Interviewer: The target is the ribonuclease P protein component from Acanthopleuribacteraceae: MRDKRFLKRNHLRKSSEFQKVFQRGRKVVTYTLIFRVLPNDLPESRIGLTVSRKVGKATKRNLIKRRVREAFRERKALFPQGFDIVISPRRGILERSFQDYQKSFDILLRKLQRSGAPS

The starting nanobody is: EVQLVESGGGLVQAGGSLRLFCAASGFTVSKYNMAWLRQAPGKRREWVALINRAGGILYADSVKDRFTISRDNAKNTVSLQMNSLKPEDTAIYFCARWTGGQYDLWGQGTQVTVSS

Structure prediction before any mutation:
Amino acid sequence: MRDKRFLKRNHLRKSSEFQKVFQRGRKVVTYTLIFRVLPNDLPESRIGLTVSRKVGKATKRNLIKRRVREAFRERKALFPQGFDIVISPRRGILERSFQDYQKSFDILLRKLQRSGAPS
Amino acid sequence: EVQLVESGGGLVQAGGSLRLFCAASGFTVSKYNMAWLRQAPGKRREWVALINRAGGILYADSVKDRFTISRDNAKNTVSLQMNSLKPEDTAIYFCARWTGGQYDLWGQGTQVTVSS
């Protein structure tokens, strides 16, 4: 399957879904990214990105989004299913390397554990 | 009747271990997101650990590496293994079911007391 089709079904889209994760999700703060994690009622995990216009121009915001998506894609098979995850850049994001994005996702993965066997 | 019943609480010395059990009736635990929460005297109820339908697990930072949530589908139970207990872990521990964006079913709670 092409990446865009997989990413589409794994994306949060509705404002109400973002709001639930912001209000009720568990916050995981890392050096480069902030994650908010909430269990969902679906068989799979979904991600949503929030990149404020205050961060910079559209070109820079699109770079941040591309880096977040690629760091997630590299680790997609390792993520447990059934979570909604909202991802926000921290202050200073434009000065970070792609390796910094990767480190943030590795921290998140260590906090999200798999039980091993399916139910 | 849909219910959750916690057991396994008690008095334990600091550094010790205790295992809590949550037995569910009227529904299948593996089809729901299940959690342990706790409430110390005079404090707000706080989330401790969660295991979702897909087997994904998340812990509160304060219990990570000391507590283990698990699910036994054959017995229809959720457990919390608590190791390296500290006095600040003293609380009433609740099992809860997450559905529709909120906790919609709670057990009665089981007391855990950790003495120094």

Designer: Nothing here is measured in an assay; the structures and all effects on binding are a model's predictions.

Interviewer: Numbering straight along each chain, the first swap is G55Q, in the nanobody's CDR2. What happens?

Designer: Predicted affinity stays about the same. The model cannot place the nanobody reliably with either glycine or glutamine, so there are no contacts to interpret. The starting design remains the current lead.

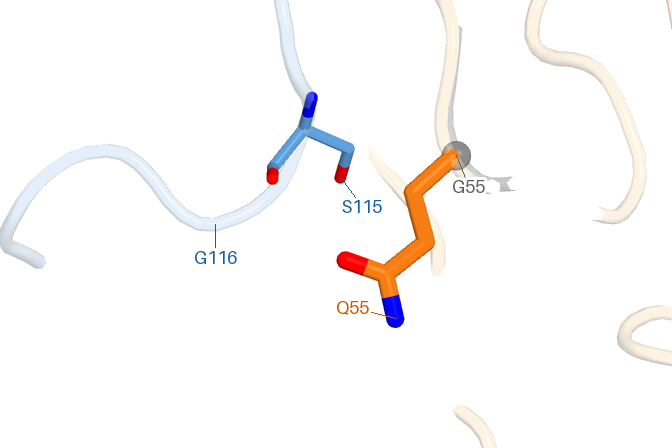
G55Q near target S115 and G116, with the old side chain gray, the new one orange and target residues blue. These views use one predicted model apiece and draw its polar contacts as dashes; some don't hold up in repeat predictions, and the text doesn't count them.

Interviewer: What about R53G, in the same loop?

Designer: Predicted affinity decreases. Glycine removes a long, positively charged side chain and loosens the backbone, but both poses are uncertain, so contacts cannot explain the drop. R53 stays.

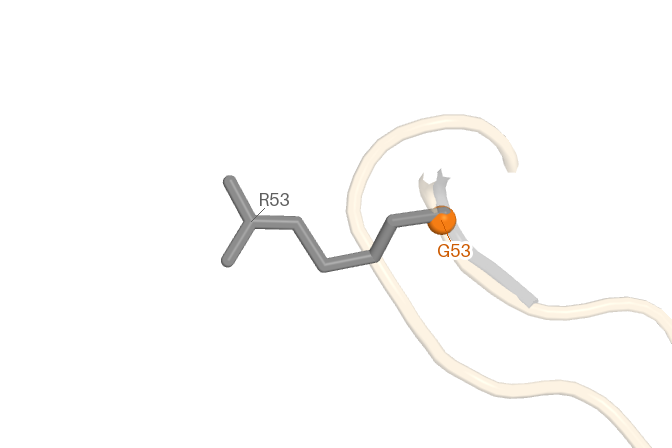
R53G, with the old binder overlaid on the new pose and no target residue near enough to draw.

Interviewer: Next is G56W+G101Y, one swap in CDR2 and one in CDR3.

Designer: Predicted affinity increases, and a credible pose emerges. The new W56 lies against target P80, Q81, F83, L112, Q113 and R114, while Y101 rests on target K20. Tryptophan's broad ring suits proline, phenylalanine and leucine, offering a nonpolar surface that glycine lacks. The swaps arrive together, so I cannot divide the credit. This becomes the current lead.

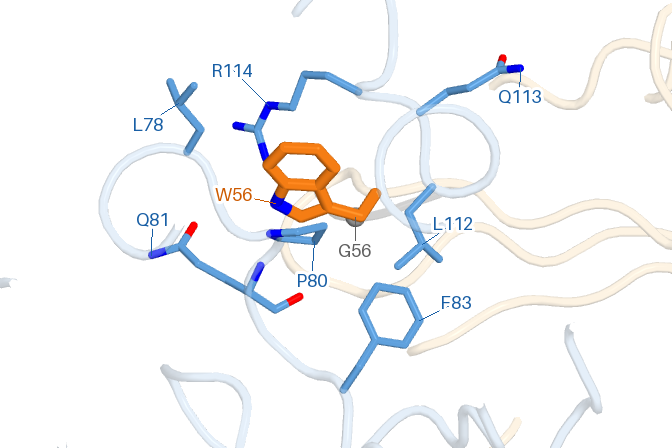
G56W among target L78, P80, Q81, F83, L112, Q113 and R114.

Interviewer: How does N52H+I57N do on that background?

Designer: It brings a large decrease in predicted affinity. In the lead, CDR2's N52 hydrogen-bonds to the backbone of target Q81 and touches F83. Binder I57 pairs its backbone with target Q113 and leans on Q113 and S115. Histidine may be too bulky, or asparagine too polar, but the variant has no dependable pose to check.

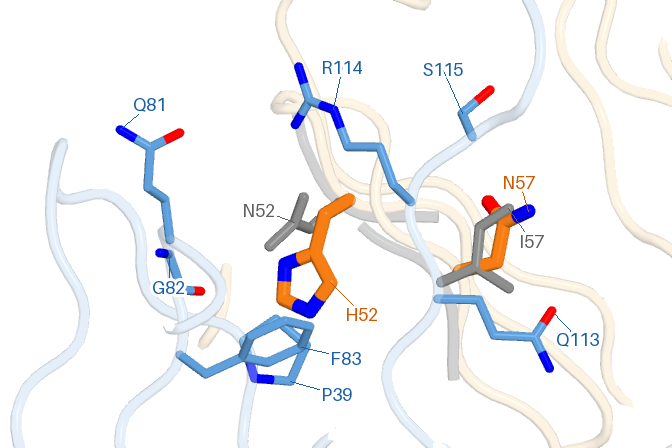
N52H+I57N overlaid on the lead's pose, near target Q81, F83, Q113 and S115.

Interviewer: And N33L+A54I+I57S?

Designer: Predicted affinity decreases sharply, and the placement becomes uncertain. N33, in CDR1, hydrogen-bonds to the backbone of target N40, which a leucine side chain cannot do. Binder A54 bonds through its backbone to target R114, where isoleucine might crowd things, and serine offers less surface than I57. Any of these could contribute.

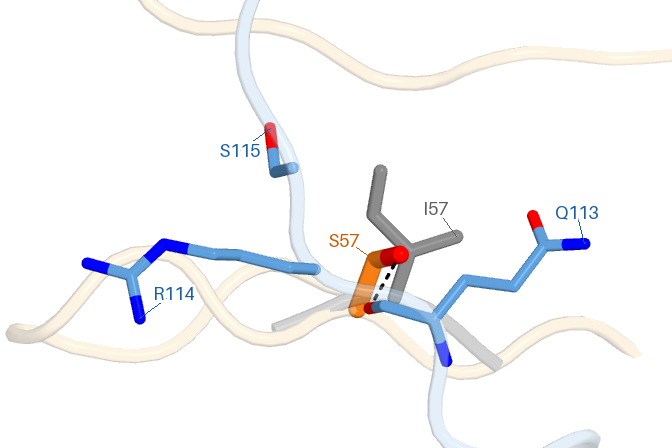
I57S beside target Q113, R114 and S115.

Interviewer: What comes of G55D+W56S+W98Y?

Designer: A steep decrease in predicted affinity, with no trustworthy pose. Binder G55 normally pairs backbones with target S115. W98, in CDR3, covers target R24, L38 and P39 and hydrogen-bonds to the P39 backbone. Losing the W56 ring is a plausible cause, though the other swaps cloud that reading.

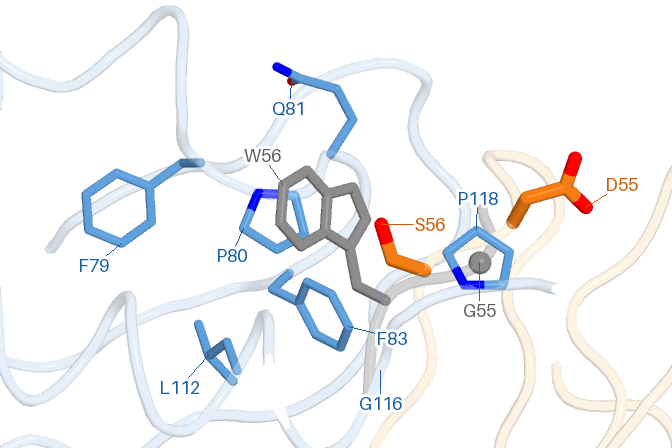
W56S and G55D near target P80, Q81, F83, L112 and G116.

Interviewer: Then W56T by itself?

Designer: Predicted affinity decreases heavily, and this swap alone is enough to leave the pose unresolved. Threonine is probably too small to span the target patch from P80 and F83 to L112. I infer that W56 anchors the interface.

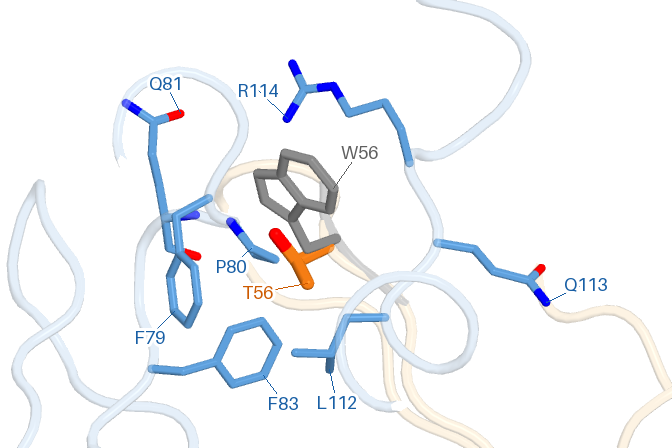
W56T overlaid on the lead's pose, facing target P80, Q81, F83 and L112.

Interviewer: How about N33T+W56L+I57Q?

Designer: Again the decrease in predicted affinity is large, and the model cannot settle on a pose. Leucine is hydrophobic but lacks tryptophan's wide, flat face. The variant also alters the side chains meeting target N40, Q113 and S115, so it does not judge leucine alone.

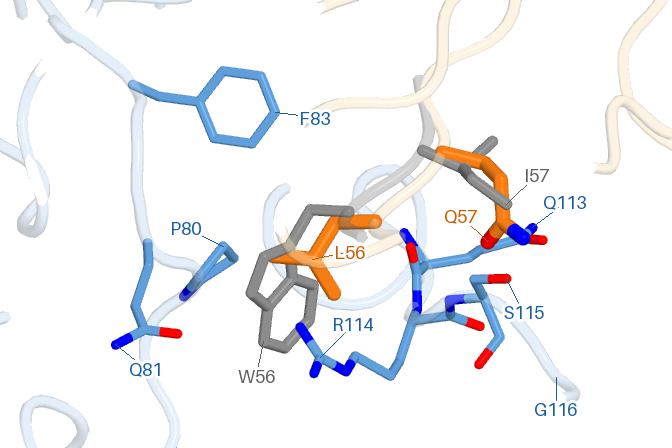
W56L and I57Q overlaid on the lead's pose, near target P80, F83, Q113 and S115.

Interviewer: What does G55A do?

Designer: Predicted affinity is essentially unchanged. Alanine keeps glycine's backbone hydrogen bond with target S115. That bond needs no side chain, and there appears to be room for a methyl group. The lead keeps G55.

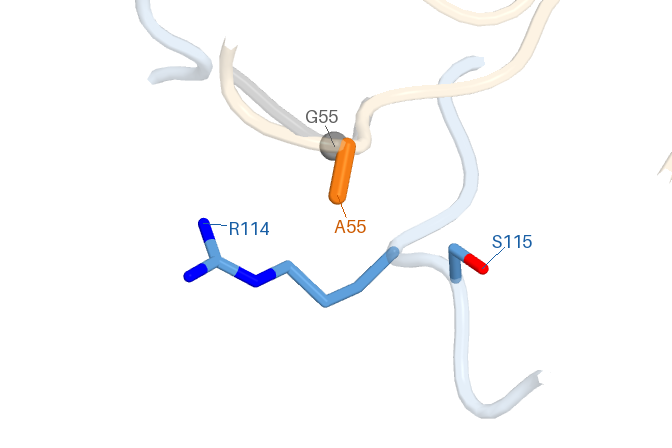
G55A next to target R114 and S115.

Interviewer: And N33R+R53W?

Designer: Predicted affinity decreases greatly, leaving no reliable pose. In the lead, binder R53 forms a salt bridge with target D41, which neutral tryptophan cannot replace. Arginine at 33 is also much longer than the asparagine that reaches the target's N40 backbone. Either change could disturb the fit against this target loop.

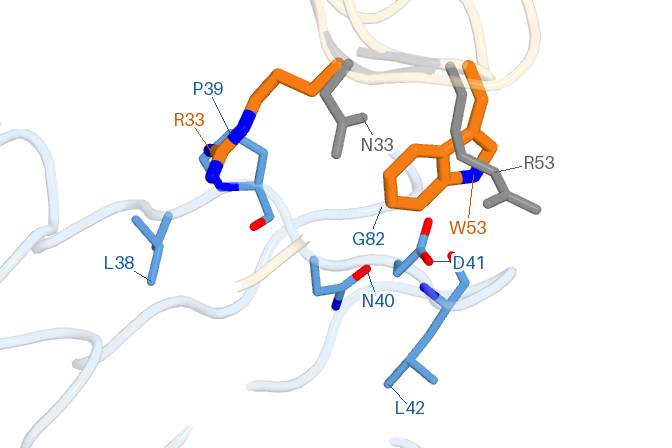
R53W and N33R overlaid on the lead's pose, by target P39, N40 and D41.

Interviewer: What about N52V alone?

Designer: That is a large decrease in predicted affinity, and the pose turns doubtful. Valine is close to asparagine in size, but its branched, nonpolar side chain cannot hydrogen-bond to the backbone of target Q81. Despite target F83 nearby, this spot seems to need asparagine's shape and polar tip.

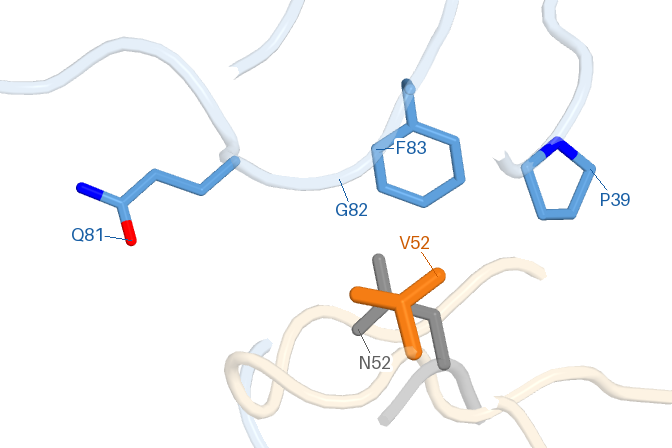
N52V beside target P39, Q81, G82 and F83.

Interviewer: Next comes L50Y+N52D+W98H.

Designer: Predicted affinity decreases markedly, with no convincing placement. L50 in CDR2 and W98 in CDR3 both sit against target P39, and the swaps enlarge one and shrink the other. Aspartate matches N52's shape but lacks the amide group that donates a hydrogen bond. That fits the valine result, although no swap is isolated here.

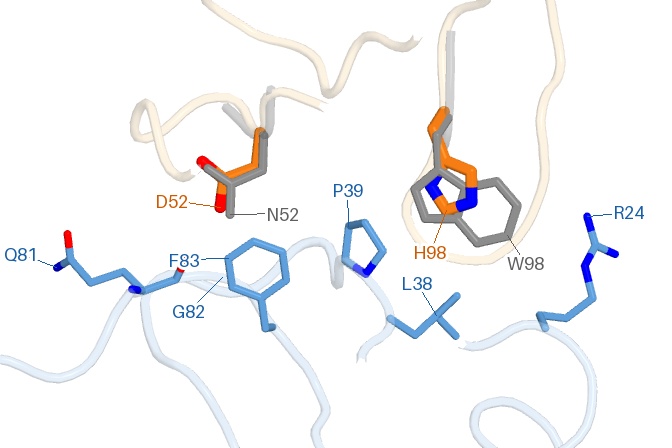
W98H and N52D overlaid on the lead's pose, near target R24, L38, P39, Q81 and F83.

Interviewer: How does W56R+Y103W fare?

Designer: Predicted affinity decreases a great deal, and the pose is again uncertain. Y103, in CDR3, only grazes target R24, whereas W56 is extensively engaged. I suspect the arginine, which would bring a flexible, charged chain to a largely nonpolar patch, but Y103W may contribute. The G56W+G101Y design is still the current lead.

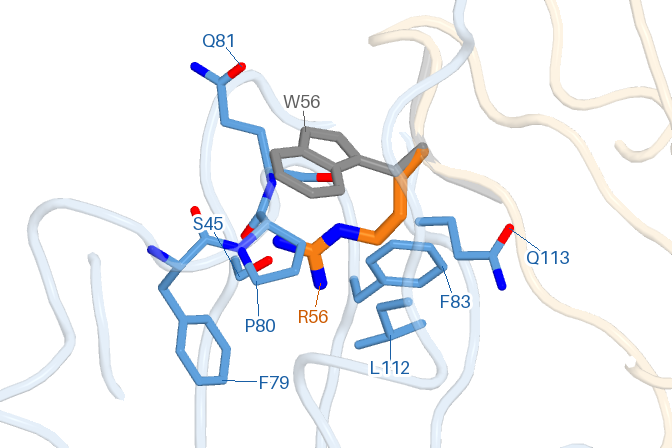
W56R overlaid on the lead's pose, among target P80, Q81, F83, L112 and Q113.

Interviewer: And G55T+Y59F+Y101F?

Designer: Predicted affinity decreases. T55 keeps the backbone bond with target S115 and adds a hydrogen bond to R114. However, CDR2's Y59 rested on target Q113, and F59 only brushes Q113 and R26. Likewise, F101 just skims target K20 and R24, where tyrosine sat against K20. Removing the hydroxyls may loosen the rings more than the new bond repays.

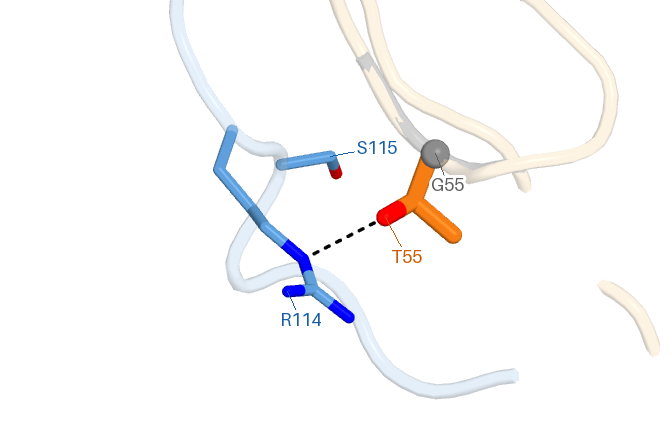
G55T alongside target R114 and S115.

Interviewer: What happens with Y103D?

Designer: Predicted affinity increases substantially. Aspartate turns a glancing touch on target R24 into a salt bridge, a natural match of opposite charges. Elsewhere, framework W47 gains hydrogen bonds with target R24 and R26, and the binder's G100 backbone bonds to target D41. Binder N52 loses contact with target F83, and W98 its bond to target P39. The gain may therefore reflect a wider resettling as well as the charge pair. This is now the current lead.

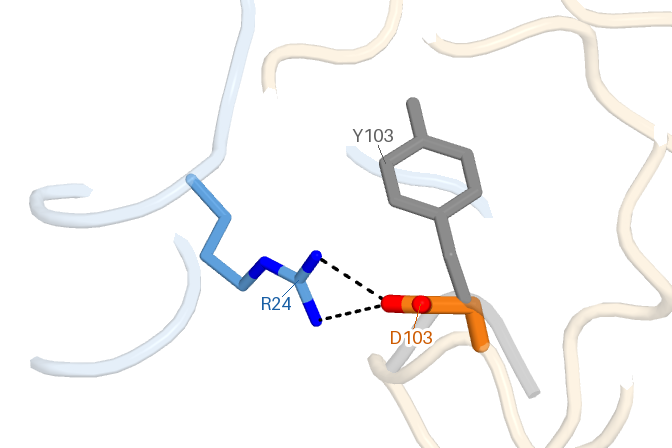
Y103D with target R24.

Interviewer: From there, what about K31S+I57T+D103Y?

Designer: The result is a large decrease in predicted affinity. Position 31, in CDR1, has no lasting target contact with either residue. T57 keeps the backbone pairing with target Q113 and adds another hydrogen bond to that backbone. Restoring Y103 removes the salt bridge to target R24, and the new W47 and G100 bonds vanish, though W98 regains its bond to target P39. Those losses may matter, but the swaps are not separated.

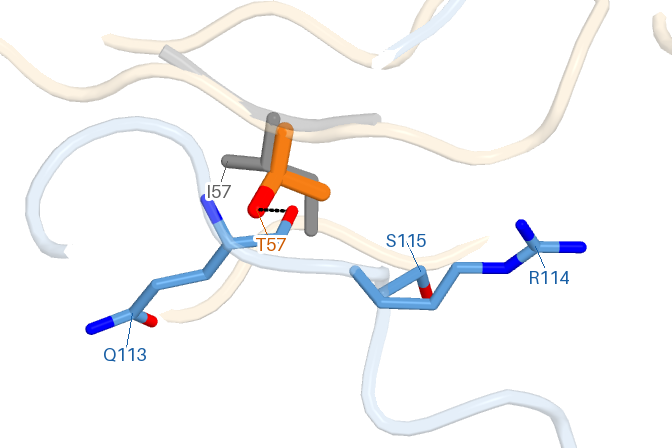
I57T against target Q113, R114 and S115.

Interviewer: And L58Y+G100P+Y101H?

Designer: Predicted affinity decreases. In the current lead, Y101 reaches target E17, K20, L38 and D84 and hydrogen-bonds to R24, R46 and D84. The shorter histidine makes only faint contact with target K20, R24 and D41. Proline at 100 has no backbone NH, and the bond to target D41 gives way to one with R24. In CDR2, Y58 trades leucine's contact with target V37 for V28 and K111. The target's R24 also switches its salt bridge from binder D103 to D104. Losing Y101's network is a likely factor amid all that rearrangement.

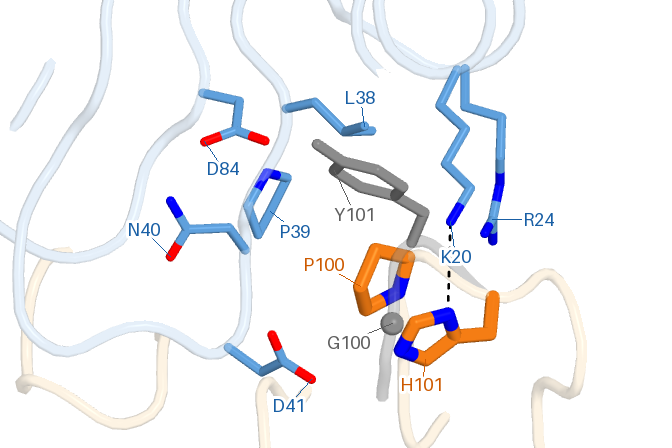
Y101H and G100P near target K20, R24, L38, D41 and D84.

Interviewer: What about I57T+W98H+D103Y?

Designer: Predicted affinity increases, making this the current lead. T57 again adds a hydrogen bond to the backbone of target Q113. H98 lies against target L38 and P39, where tryptophan met R24 and P39. Binder N33 gains a bond to target D41, while N52 bonds to the target's G82 backbone and touches F83 again. The D103 salt bridge and the W47 hydrogen bonds are gone.

I57T and D103Y also appear in the much poorer variant with K31S, so the difference lies with W98H, keeping K31, or both. Perhaps the smaller ring lets neighboring loops settle closer. Yet W98H also features in the poor L50Y+N52D+W98H variant, so its surroundings seem to matter.

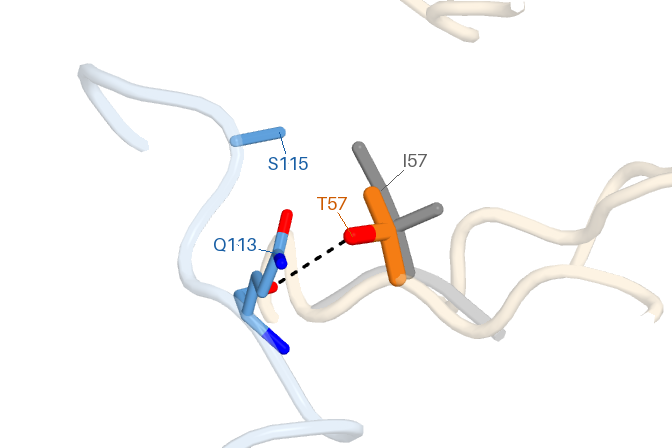
I57T beside target Q113 and S115.

Interviewer: And Y59I?

Designer: Predicted affinity holds about level. In this pose, neither tyrosine nor isoleucine at binder position 59 stays in contact with the target, which probably explains it. The lead keeps Y59.

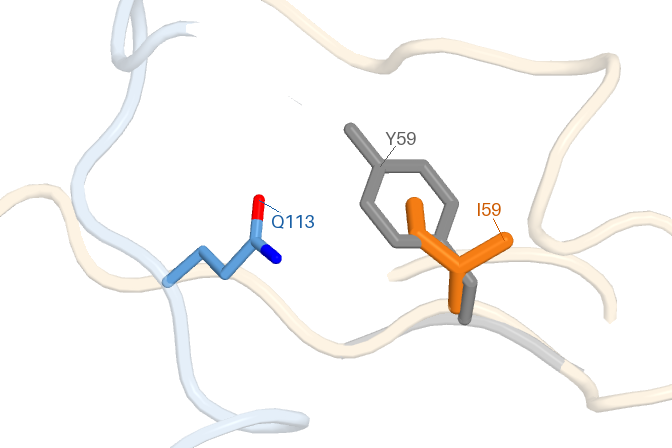
Y59I near target Q113.

Interviewer: Which design comes out best overall?

Designer: The one carrying G56W+I57T+W98H+G101Y, with position 103 back at its original tyrosine. Its predicted affinity is far above the start's, and its interface is modelled with confidence: EVQLVESGGGLVQAGGSLRLFCAASGFTVSKYNMAWLRQAPGKRREWVALINRAGWTLYADSVKDRFTISRDNAKNTVSLQMNSLKPEDTAIYFCARHTGYQYDLWGQGTQVTVSS

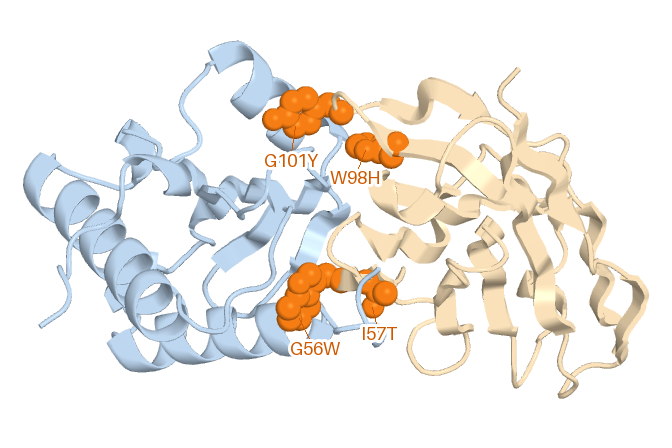
The final complex, with the target pale blue, the binder pale orange and side chains that differ from the start as orange spheres.

Interviewer: So what does this target want from a binder?

Designer: The predictions favor a broad aromatic ring at binder position 56, covering target P80, F83 and L112. Around it, T57 and a small residue at 55 pair with the backbone of target Q113 and S115, while L58 meets target R26, V37 and L112.

The target's stretch from L38 to D41 takes both nonpolar and polar partners. Binder L50 and H98 rest against P39, and N33, R53, T99 and G100 hydrogen-bond to D41. Asparagine is favored at binder position 52, bonding to the backbone of target Q81 and G82. Tyrosine suits binder position 101, with its ring by target K20 and V21 and hydrogen bonds to R46 and D84. The framework helps too, with W47 on target R26 and D61 forming a salt bridge to target K111.

An aspartate at binder position 103, facing target R24, is favored alongside W98, though the best design does without it. The predictions argue against shrinking W56, replacing N52 or stripping R53 of its side chain. More tentatively, since those swaps come only in combinations, they discourage changing N33 or Y101.